# Side-chain changes in a minibinder against a putative pre-16S rRNA nuclease

The target is a putative pre-16S rRNA nuclease from Candidatus Andersenbacteria, possibly a single domain of the protein.

Target sequence: MSGVVALDIGNRYIGIATVDHSGKIPYRYATIDRKSEDALAALKKICDEEKISIIVAGVPFHVEDGSETDQTRKTREFIAQLKTVLPDILEYIEIDETLTSQEAKRLLGIEGAPIAEEHAEAARILLYEYLNQVI

The binder is a 76-residue minibinder that meets it with two helices.

Starting binder sequence: QDLSSMSAEELIDLLMEMARALAKAFREARDNYYRAEREGGSRRRRRRRKREARRILRIYLDLLRYITRLYRRHHQ

Co-folded model of the target and the binder:
């Protein structure tokens, strides 16, 4: 089975989730602090070590007309950079996170979780969305 | 099926099936909310559709967290 990671790409933190051996249950893998490390190098190392071939990324949209937000553009720009350093990735998949990312982070914020954990949880939910798609 | 007699693996599989159904219900409610926003529905209708989508989403997210805790206990 090809390895898969989901990314919640924020301005400061990138949340990362992957699946266990069963391929069924996503878990929080790591959070990259972009202020303290090179995100492209860190992701290259993770993807190489875990033999990742599929990257899932969340993208938000303006609900009113479906147009790109600044965050959508930044996410797509970061993915373009990833493609230059990760030749073994077979597929990059975008998932609408407009409601899910905000709600997941809001629920963890109520529980007092650190912001870095909120990003990894958002990535875990993205990966569930990928695995649970009926289309 | 009698839940009290299920193995942890059987229970996890059943709960994942329920999660897939909730995910589908969420996507339908989300699409209804998006439609209300994009078609210029009344403020009350847009708010109601958003609340419905968020309610289903919360149930789904709670189920996913429970599944994760159950899986971890079984595979410690």
């Amino acid at each position: 089975m090809s390895g898969v990671v989901a990314l919640d790409i924020g301005n400061r933190y990138i949340g990362i989730a992957t699946v266990d051996h069963s391929g069924k249950i996503p878990y929080r893998y790591a959070t990259i602090d972009r202020k303290s490390e090179d995100a492209l190098a860190a992701l290259k190392k993770i993807c190489d070590e875990e033999k990742i071939s599929i990257i899932v990324a969340g993208v938000p949209f303006h609900v009113e007309d479906g147009s790109e937000t600044d965050q959508t553009r930044k996410t797509r720009e970061f993915i373009a950079q990833l493609k230059t350093v990760l030749p073994d990735i077979l597929e990059y998949i975008e998932i609408d996170e407009t409601l899910t990312s905000q709600e997941a982070k809001r629920l963890l914020g109520i529980e007092g979780a650190p912001i870095a954990e909120e990003h990894a949880e958002a990535a875990r939910i993205l990966l569930y969305e990928y695995l649970n798609q009926v289309i | 099926q009698d839940l009290s007699s299920m193995s942890a693996e059987e229970l996890i599989d059943l709960l994942m099936e329920m999660a897939r159904a909730l995910a589908k219900a969420f996507r339908e409610a989300r699409d209804n909310y998006y439609r209300a926003e994009r078609e210029g529905g009344s403020r009350r209708r847009r708010r109601r559709r958003k609340r419905e989508a968020r309610r289903i989403l919360r149930i789904y997210l709670d189920l996913l967290r429970y599944i994760t805790r159950l899986y971890r206990r079984h595979h410690q």

The site spans two helical stretches of the target, Thr100 to Glu111 and Glu121 to Gln133, where acidic residues lie among the nonpolar Leu107 and Ile125 and the aromatic Tyr128. Strand residue Asp96 and loops bearing Asp20, Ile25, Val63 and Leu99 complete it. All structures and changes in binding described here are predicted, and none is measured.

## Arg20His/Arg27Gln

Arg20His/Arg27Gln comes out behind the starting design in the prediction. On the binder's first helix, His20 stays against target Asn132 and adds a hydrogen bond to its backbone, while Gln27, like the arginine, only grazes the target. Binder Tyr33 loses target Val63 and Leu99, and binder Arg54 its salt bridge to Glu103. These distant losses may outweigh the gains, which include new backbone bonds from binder Arg30.

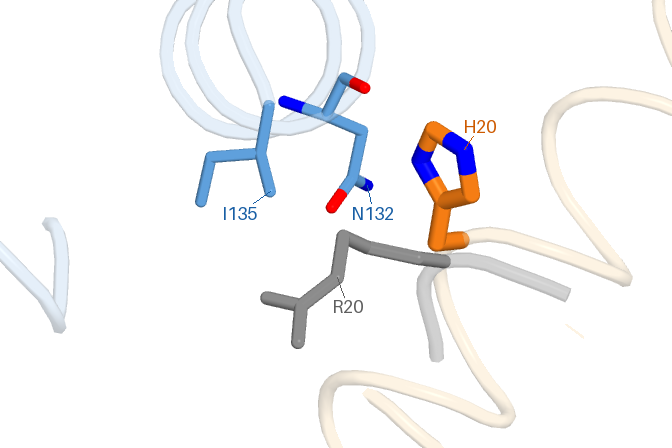
Arg20His near target Asn132 and Ile135, with the old side chain gray, the new one orange and target residues blue. Throughout, dashed lines are the polar contacts of just the one model drawn; the text counts only contacts that most of the models share.

## Asp13Met/Leu64Lys

Asp13Met/Leu64Lys is a far poorer predicted binder, and the model cannot place it reliably. Binder Asp13 originally forms a salt bridge with target Lys24, and Leu64, on the second helix, rests against target Tyr128. Methionine cannot pair with a charge, and lysine brings one into a nonpolar contact, so either could be responsible.

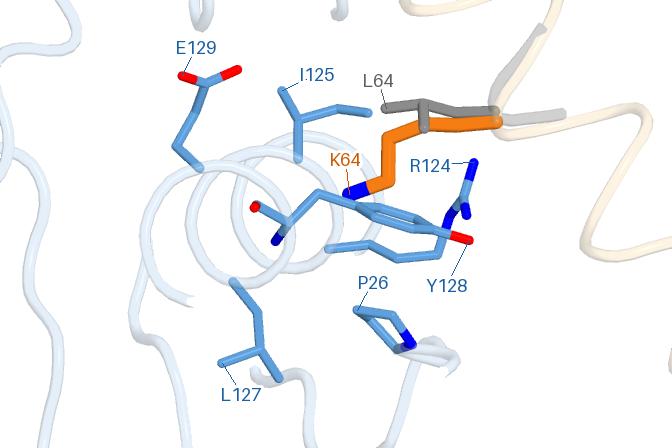
Leu64Lys, laid onto the earlier design's pose, near target Arg124, Ile125 and Tyr128.

## Arg54Lys/Tyr60Phe

Arg54Lys/Tyr60Phe falls far behind in the prediction. On the second helix, Lys54 only brushes target Glu103, where arginine makes a salt bridge. Phe60 lacks the hydroxyl that bonds to target Asn132 and has no lasting contact. Binder Arg30 also trades its salt bridge with Asp96 for one with Glu129. Both substitutions look conservative, yet each removes a polar link.

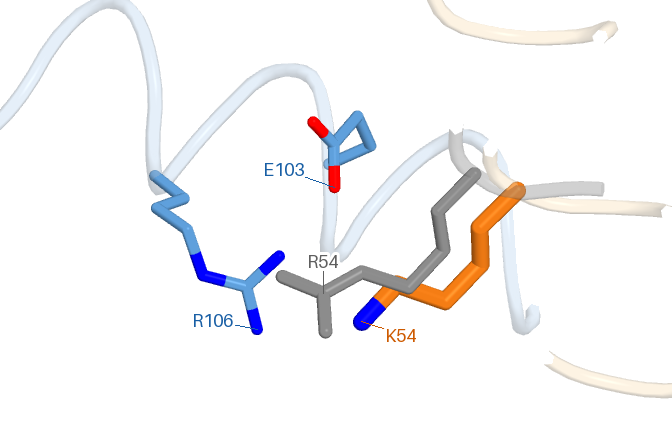
Arg54Lys beside target Glu103 and Arg106.

## Glu37Arg/Arg38Gln

Glu37Arg/Arg38Gln is predicted to be harmful. On the first helix, Arg37 takes over the hydrogen bond that Arg38 makes to the backbone of target Val63, and Gln38 disengages. Binder Lys50 gains a salt bridge to Glu64, but Arg30 loses its bridge to Asp96 and Tyr33 leaves Val63 and Leu99. Moving the bond apparently does not preserve the packing around it.

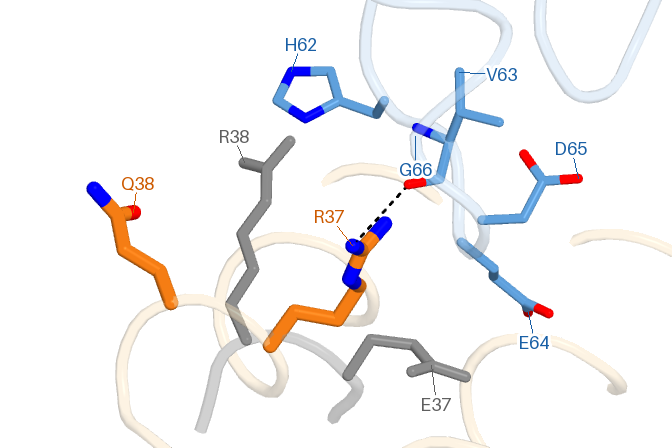
Glu37Arg/Arg38Gln along the target loop from His62 to Gly66.

## Tyr33Thr/Arg58Lys

Tyr33Thr/Arg58Lys gives a poorer predicted binder. The small Thr33 gives up the ring's contacts with target Val63 and Leu99, and binder Tyr34 and Glu37 shift from Val63 to neighboring loop residues. On the second helix, Lys58 keeps neither arginine's salt bridge to Glu103 nor its contact with Leu107. Positive charge alone seems insufficient to hold those contacts.

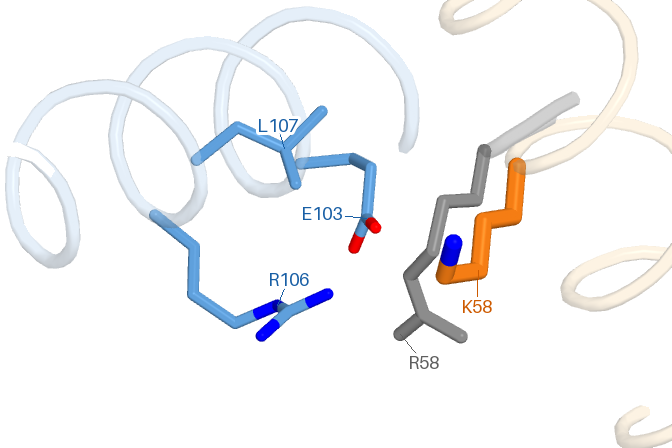
Arg58Lys near target Glu103, Arg106 and Leu107.

## Leu57Ala/Arg58Gln

With Leu57Ala/Arg58Gln, the design comes out far behind in the prediction and has no dependable binding arrangement. Binder Leu57 normally sits against target Leu99, Thr100 and Glu103. Alanine removes most of that bulk while glutamine removes the adjacent charge that pairs with Glu103, probably weakening one patch in two ways.

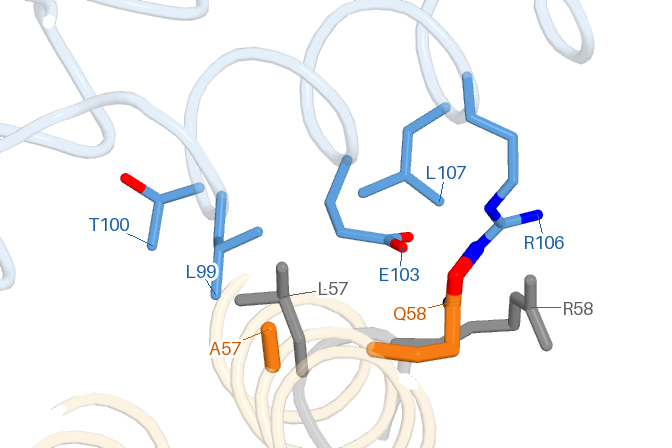
Leu57Ala/Arg58Gln near target Leu99, Thr100, Glu103 and Leu107.

## Ala23Leu/Leu61Ile

Ala23Leu/Leu61Ile is a better predicted binder and becomes the best design so far. On the first helix, Ala23 scarcely reaches target Asn132, whereas the longer Leu23 lies against Glu129. Nearby, binder Arg27 gains a salt bridge to Glu129 and a hydrogen bond to Gln133. On the second helix, Ile61 keeps leucine's contacts with target Glu103, Leu107 and Ile125. The new contacts suggest a benefit around position 23, though the two changes are not separated.

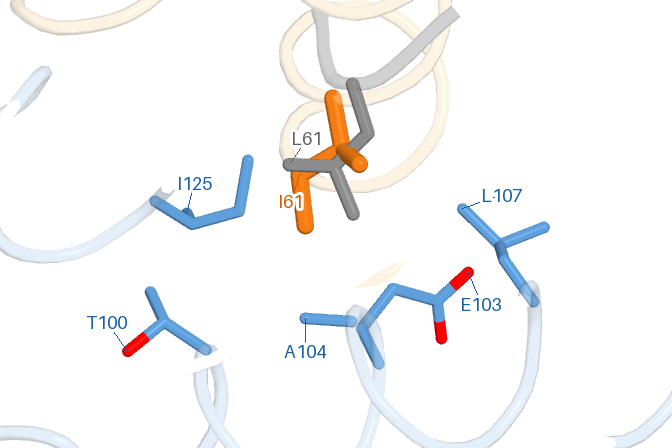
Leu61Ile among target Thr100, Glu103, Ala104, Leu107 and Ile125.

## Phe26Met/Tyr33Asn

Added to this design, Phe26Met/Tyr33Asn is predicted to be very harmful, leaving the binder's position uncertain. Two rings on the first helix disappear: Phe26, which covers target Leu99 and Thr100, and Tyr33, which meets Val63. Flexible methionine and small, polar asparagine probably cannot supply the same broad packing surface.

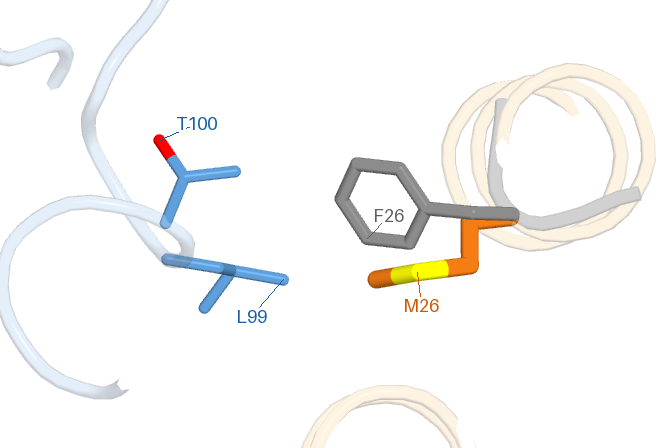
Phe26Met, laid onto the earlier design's pose, beside target Leu99 and Thr100.

## Ile12Val/Tyr71Arg

Ile12Val/Tyr71Arg comes out far behind the best design so far in the prediction. Binder residue 12 only skims target Ile25 in either form. Late in the second helix, Arg71 retains the contact with Ile25 and replaces tyrosine's hydrogen bond to Asp20 with a salt bridge. Binder Thr68 stops resting against Arg124, but the contacts do little to explain so large a drop.

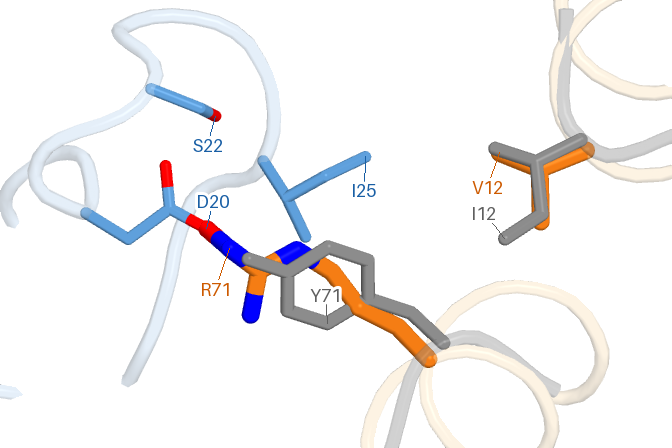
Ile12Val/Tyr71Arg near target Asp20, Ser22 and Ile25.

## Asp13Tyr/Tyr71Met

Asp13Tyr/Tyr71Met yields a much poorer predicted binder. Tyr13 forfeits the salt bridge to target Lys24 and finds no stable partner. Met71 lies against target Lys24 and Ile25 but loses the hydrogen bond to Asp20, and binder Thr68 again slips from Arg124. Nonpolar contact seems not to compensate for the two lost polar links.

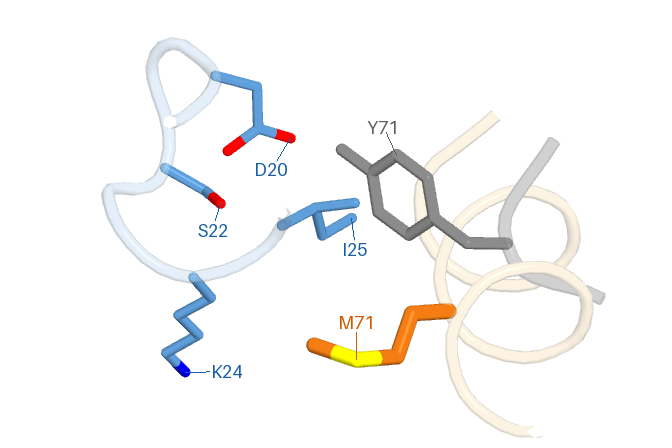
Tyr71Met near target Asp20, Ser22, Lys24 and Ile25.

## Ile12Lys/Leu57Pro

Ile12Lys/Leu57Pro drops far behind in the prediction, with no trustworthy placement on the target. Lys12 adds a charge where the binder lightly meets the nonpolar target Ile25. Pro57 removes the leucine facing target Leu99, Thr100 and Glu103, and lacks the backbone NH needed within a helix. Distortion of the second helix is a plausible cause.

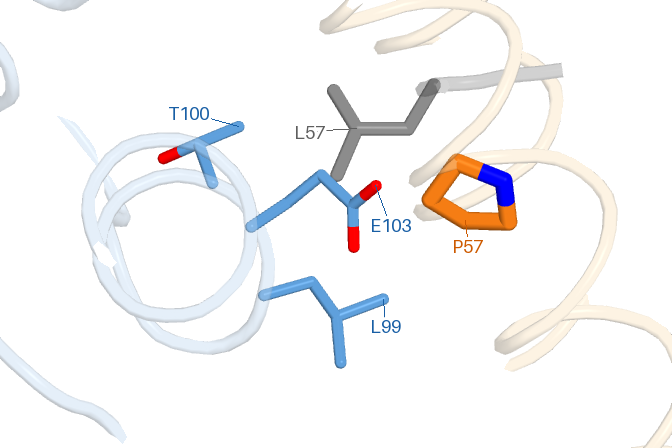
Leu57Pro, laid onto the earlier design's pose, near target Leu99, Thr100 and Glu103.

## Leu23Ala/Tyr71His

The prediction puts Leu23Ala/Tyr71His behind the best design so far. Restoring alanine removes residue 23's contact with target Glu129, and binder Arg27 loses its packing there and its bond to Gln133. This fits the idea that Leu23 supports Arg27. His71 preserves tyrosine's contacts with target Asp20 and Ile25, but binder Thr68 again loses packing with Arg124, so either change may contribute.

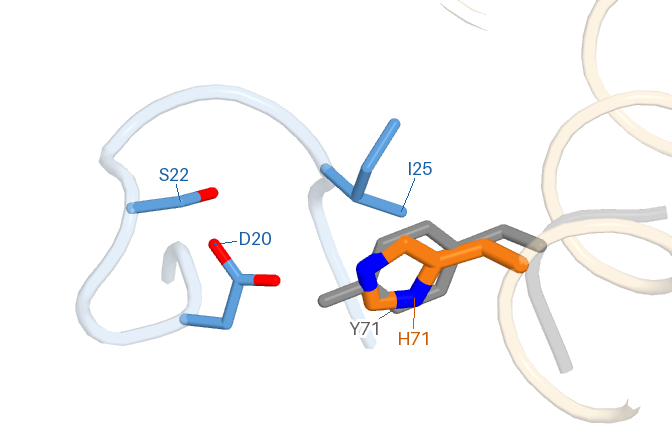
Tyr71His near target Asp20, Ser22 and Ile25.

## Glu37Met/Leu64Tyr

Glu37Met/Leu64Tyr is predicted to be very harmful. Met37 removes a like-charge pairing with target Glu64 but leaves Val63. Tyr64 keeps target Tyr128 and exchanges Ile125 for Pro26 and Arg124. Meanwhile, binder Arg27 and Tyr60 lose their hydrogen bonds to Gln133 and Asn132. The larger ring may shift the binder along this target helix.

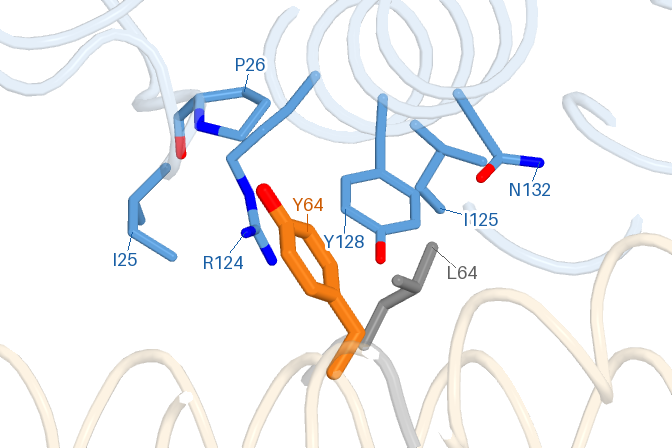
Leu64Tyr among target Pro26, Arg124, Ile125 and Tyr128.

## Asp13Glu/Arg58Met

Asp13Glu/Arg58Met produces a poorer predicted binder. Glu13 maintains the salt bridge to target Lys24. Met58 still touches target Glu103 and avoids arginine's like-charge encounter with Arg106, but cannot form a salt bridge. That loss is the likelier cause, suggesting that pairing with Glu103 is worth the nearby repulsion.

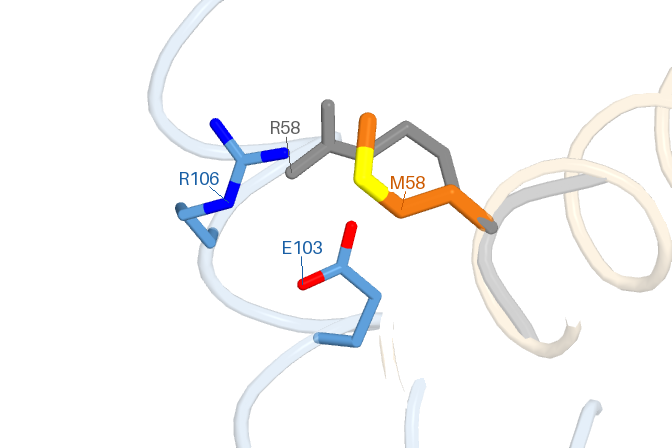
Arg58Met beside target Glu103 and Arg106.

## Leu57Tyr/Tyr60Lys

Leu57Tyr/Tyr60Lys lands far behind in the prediction, and no reliable complex emerges. Tyrosine may be too large for leucine's place against target Leu99, Thr100 and Glu103. One turn along the binder helix, lysine replaces the tyrosine that bonds to target Asn132. Their separate effects are unknown.

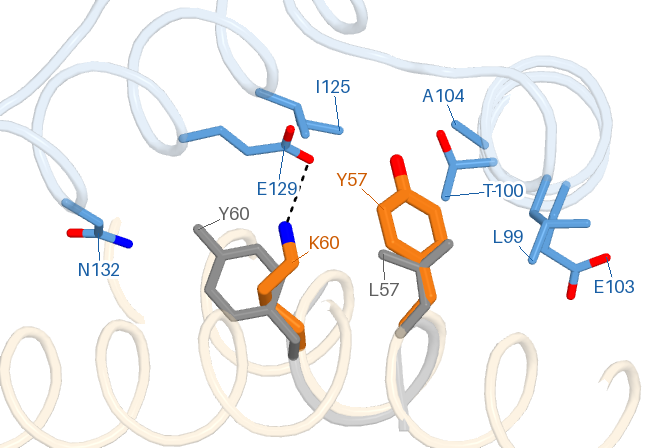
Leu57Tyr/Tyr60Lys near target Leu99, Thr100, Glu103 and Asn132.

## Tyr33Trp/Leu57Ile

Tyr33Trp/Leu57Ile comes out ahead in the prediction and is carried forward. Tyr33 touches only target Val63 in the preceding design, whereas the larger Trp33 also spans Thr98 and Leu99. Ile57 keeps target Thr100 and Glu103 but releases Leu99. Binder Arg30 and Tyr34 both gain hydrogen bonds to Thr98. The pair may be complementary, with tryptophan covering the residue that isoleucine leaves.

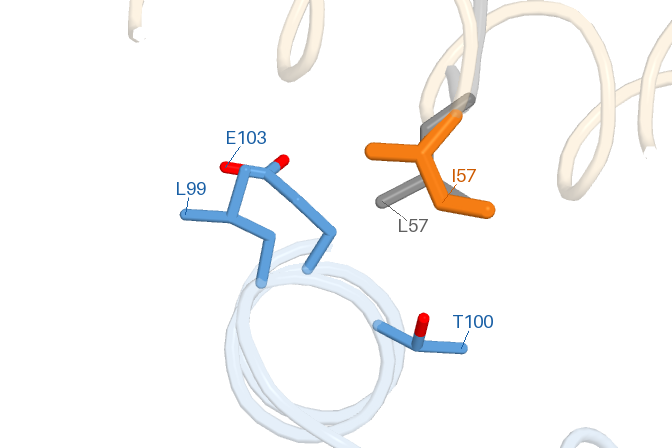
Leu57Ile near target Leu99, Thr100 and Glu103.

## Leu64Thr/Arg65Gln

Against the new best design so far, Leu64Thr/Arg65Gln is predicted to be harmful. Thr64 remains against target Ile125 and Tyr128 and adds hydrogen bonds to Arg124 and Tyr128. Gln65 trades a salt bridge with target Glu111 for a hydrogen bond with Glu121, and binder Arg27 loses Gln133. The new bonds apparently do not repay the lost charge pair and nonpolar bulk.

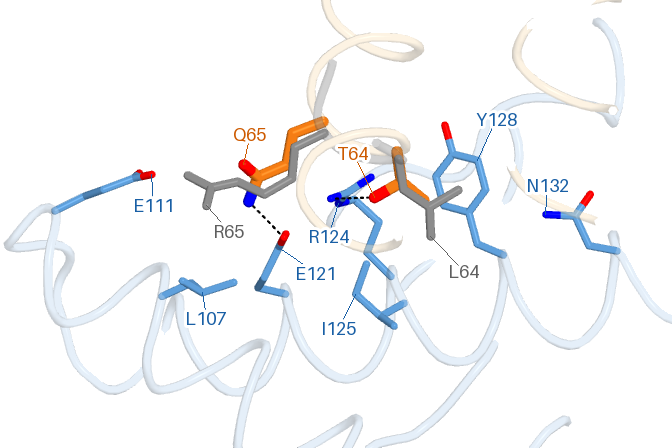
Leu64Thr/Arg65Gln near target Glu111, Glu121, Arg124, Ile125 and Tyr128.

## Arg20Lys/Leu64Thr

Arg20Lys/Leu64Thr is also a poorer predicted binder. Lys20 retains arginine's contact with target Asn132, and Thr64 makes the same bonds as in the previous trial. Binder Arg65 now approaches the like-charged target Arg124. Threonine is common to both setbacks, which suggests, without isolating it, that leucine better suits Ile125 and Tyr128.

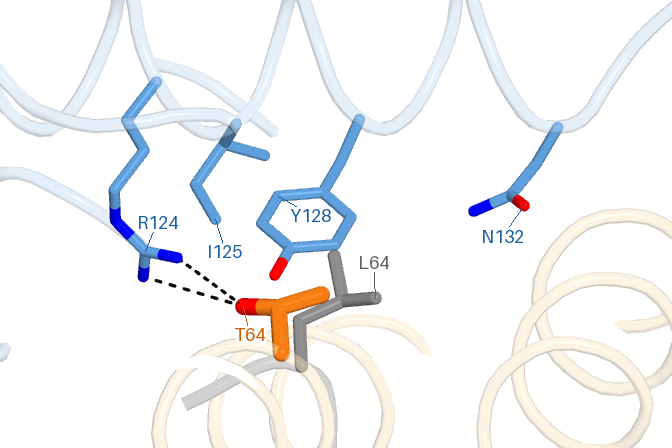
Leu64Thr among target Arg124, Ile125, Tyr128 and Asn132.

## Gln1Pro/Glu17Gly

Gln1Pro/Glu17Gly is predicted to be harmless but brings no gain, and is not kept. Binder residue 1 lies in the terminal loop and residue 17 in the first helix. Neither has a persistent target contact before or after, which probably explains the tolerance.

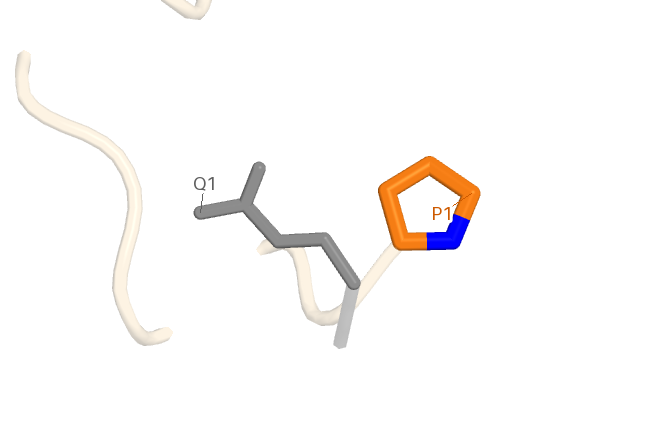
Gln1Pro, with no target residue close enough to be drawn.

## What the target wants from a binder

The best design overall carries Ala23Leu/Tyr33Trp/Leu57Ile/Leu61Ile. It is a far better predicted binder than the start, and its interface is modelled with confidence.

Final binder sequence: QDLSSMSAEELIDLLMEMARALLKAFREARDNWYRAEREGGSRRRRRRRKREARRIIRIYIDLLRYITRLYRRHHQ

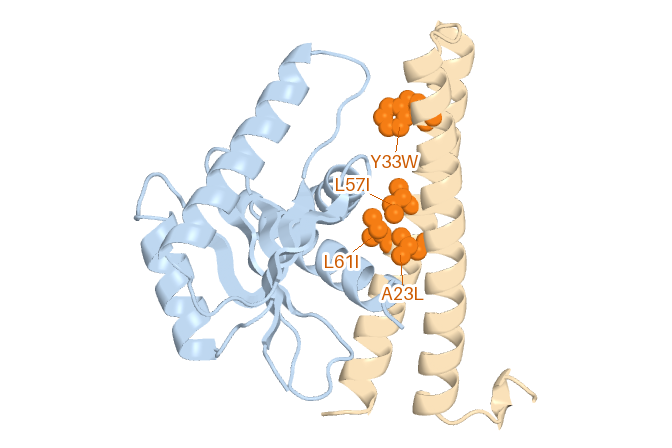
The final complex, with the target pale blue, the binder pale orange and side chains that differ from the start as orange spheres.

Every trial combines two changes, so preferences at single positions are inferences. On the binder's first helix, the predictions favor aromatic side chains over the target loops: Phe26 against Leu99, Trp33 across Val63, Thr98 and Leu99, and Tyr34 against Val63 and Thr98. They also favor Leu23 against Glu129. On the second helix, medium-sized aliphatic residues carry the interface: Ile57 against Thr100 and Glu103, Ile61 against Ala104, Leu107 and Ile125, and Leu64 against Ile125 and Tyr128.

Around this packing, the predictions favor arginines facing the target's acids: binder Arg27 with Glu129, Arg30 with Asp96, Arg54 and Arg58 with Glu103, and Arg65 with Glu111. They also favor keeping binder Tyr60 bonded to Asn132 and Tyr71 against Ile25.

The changes to avoid, as far as the predictions show, are small polar residues at binder position 33, alanine, proline or tyrosine at 57, charged, polar or aromatic replacements at 64, and lysine in place of the arginines facing Glu103. An added hydrogen bond or salt bridge is no assurance of a better predicted binder, and both improvements combine a larger side chain on the first helix with a leucine-to-isoleucine swap on the second.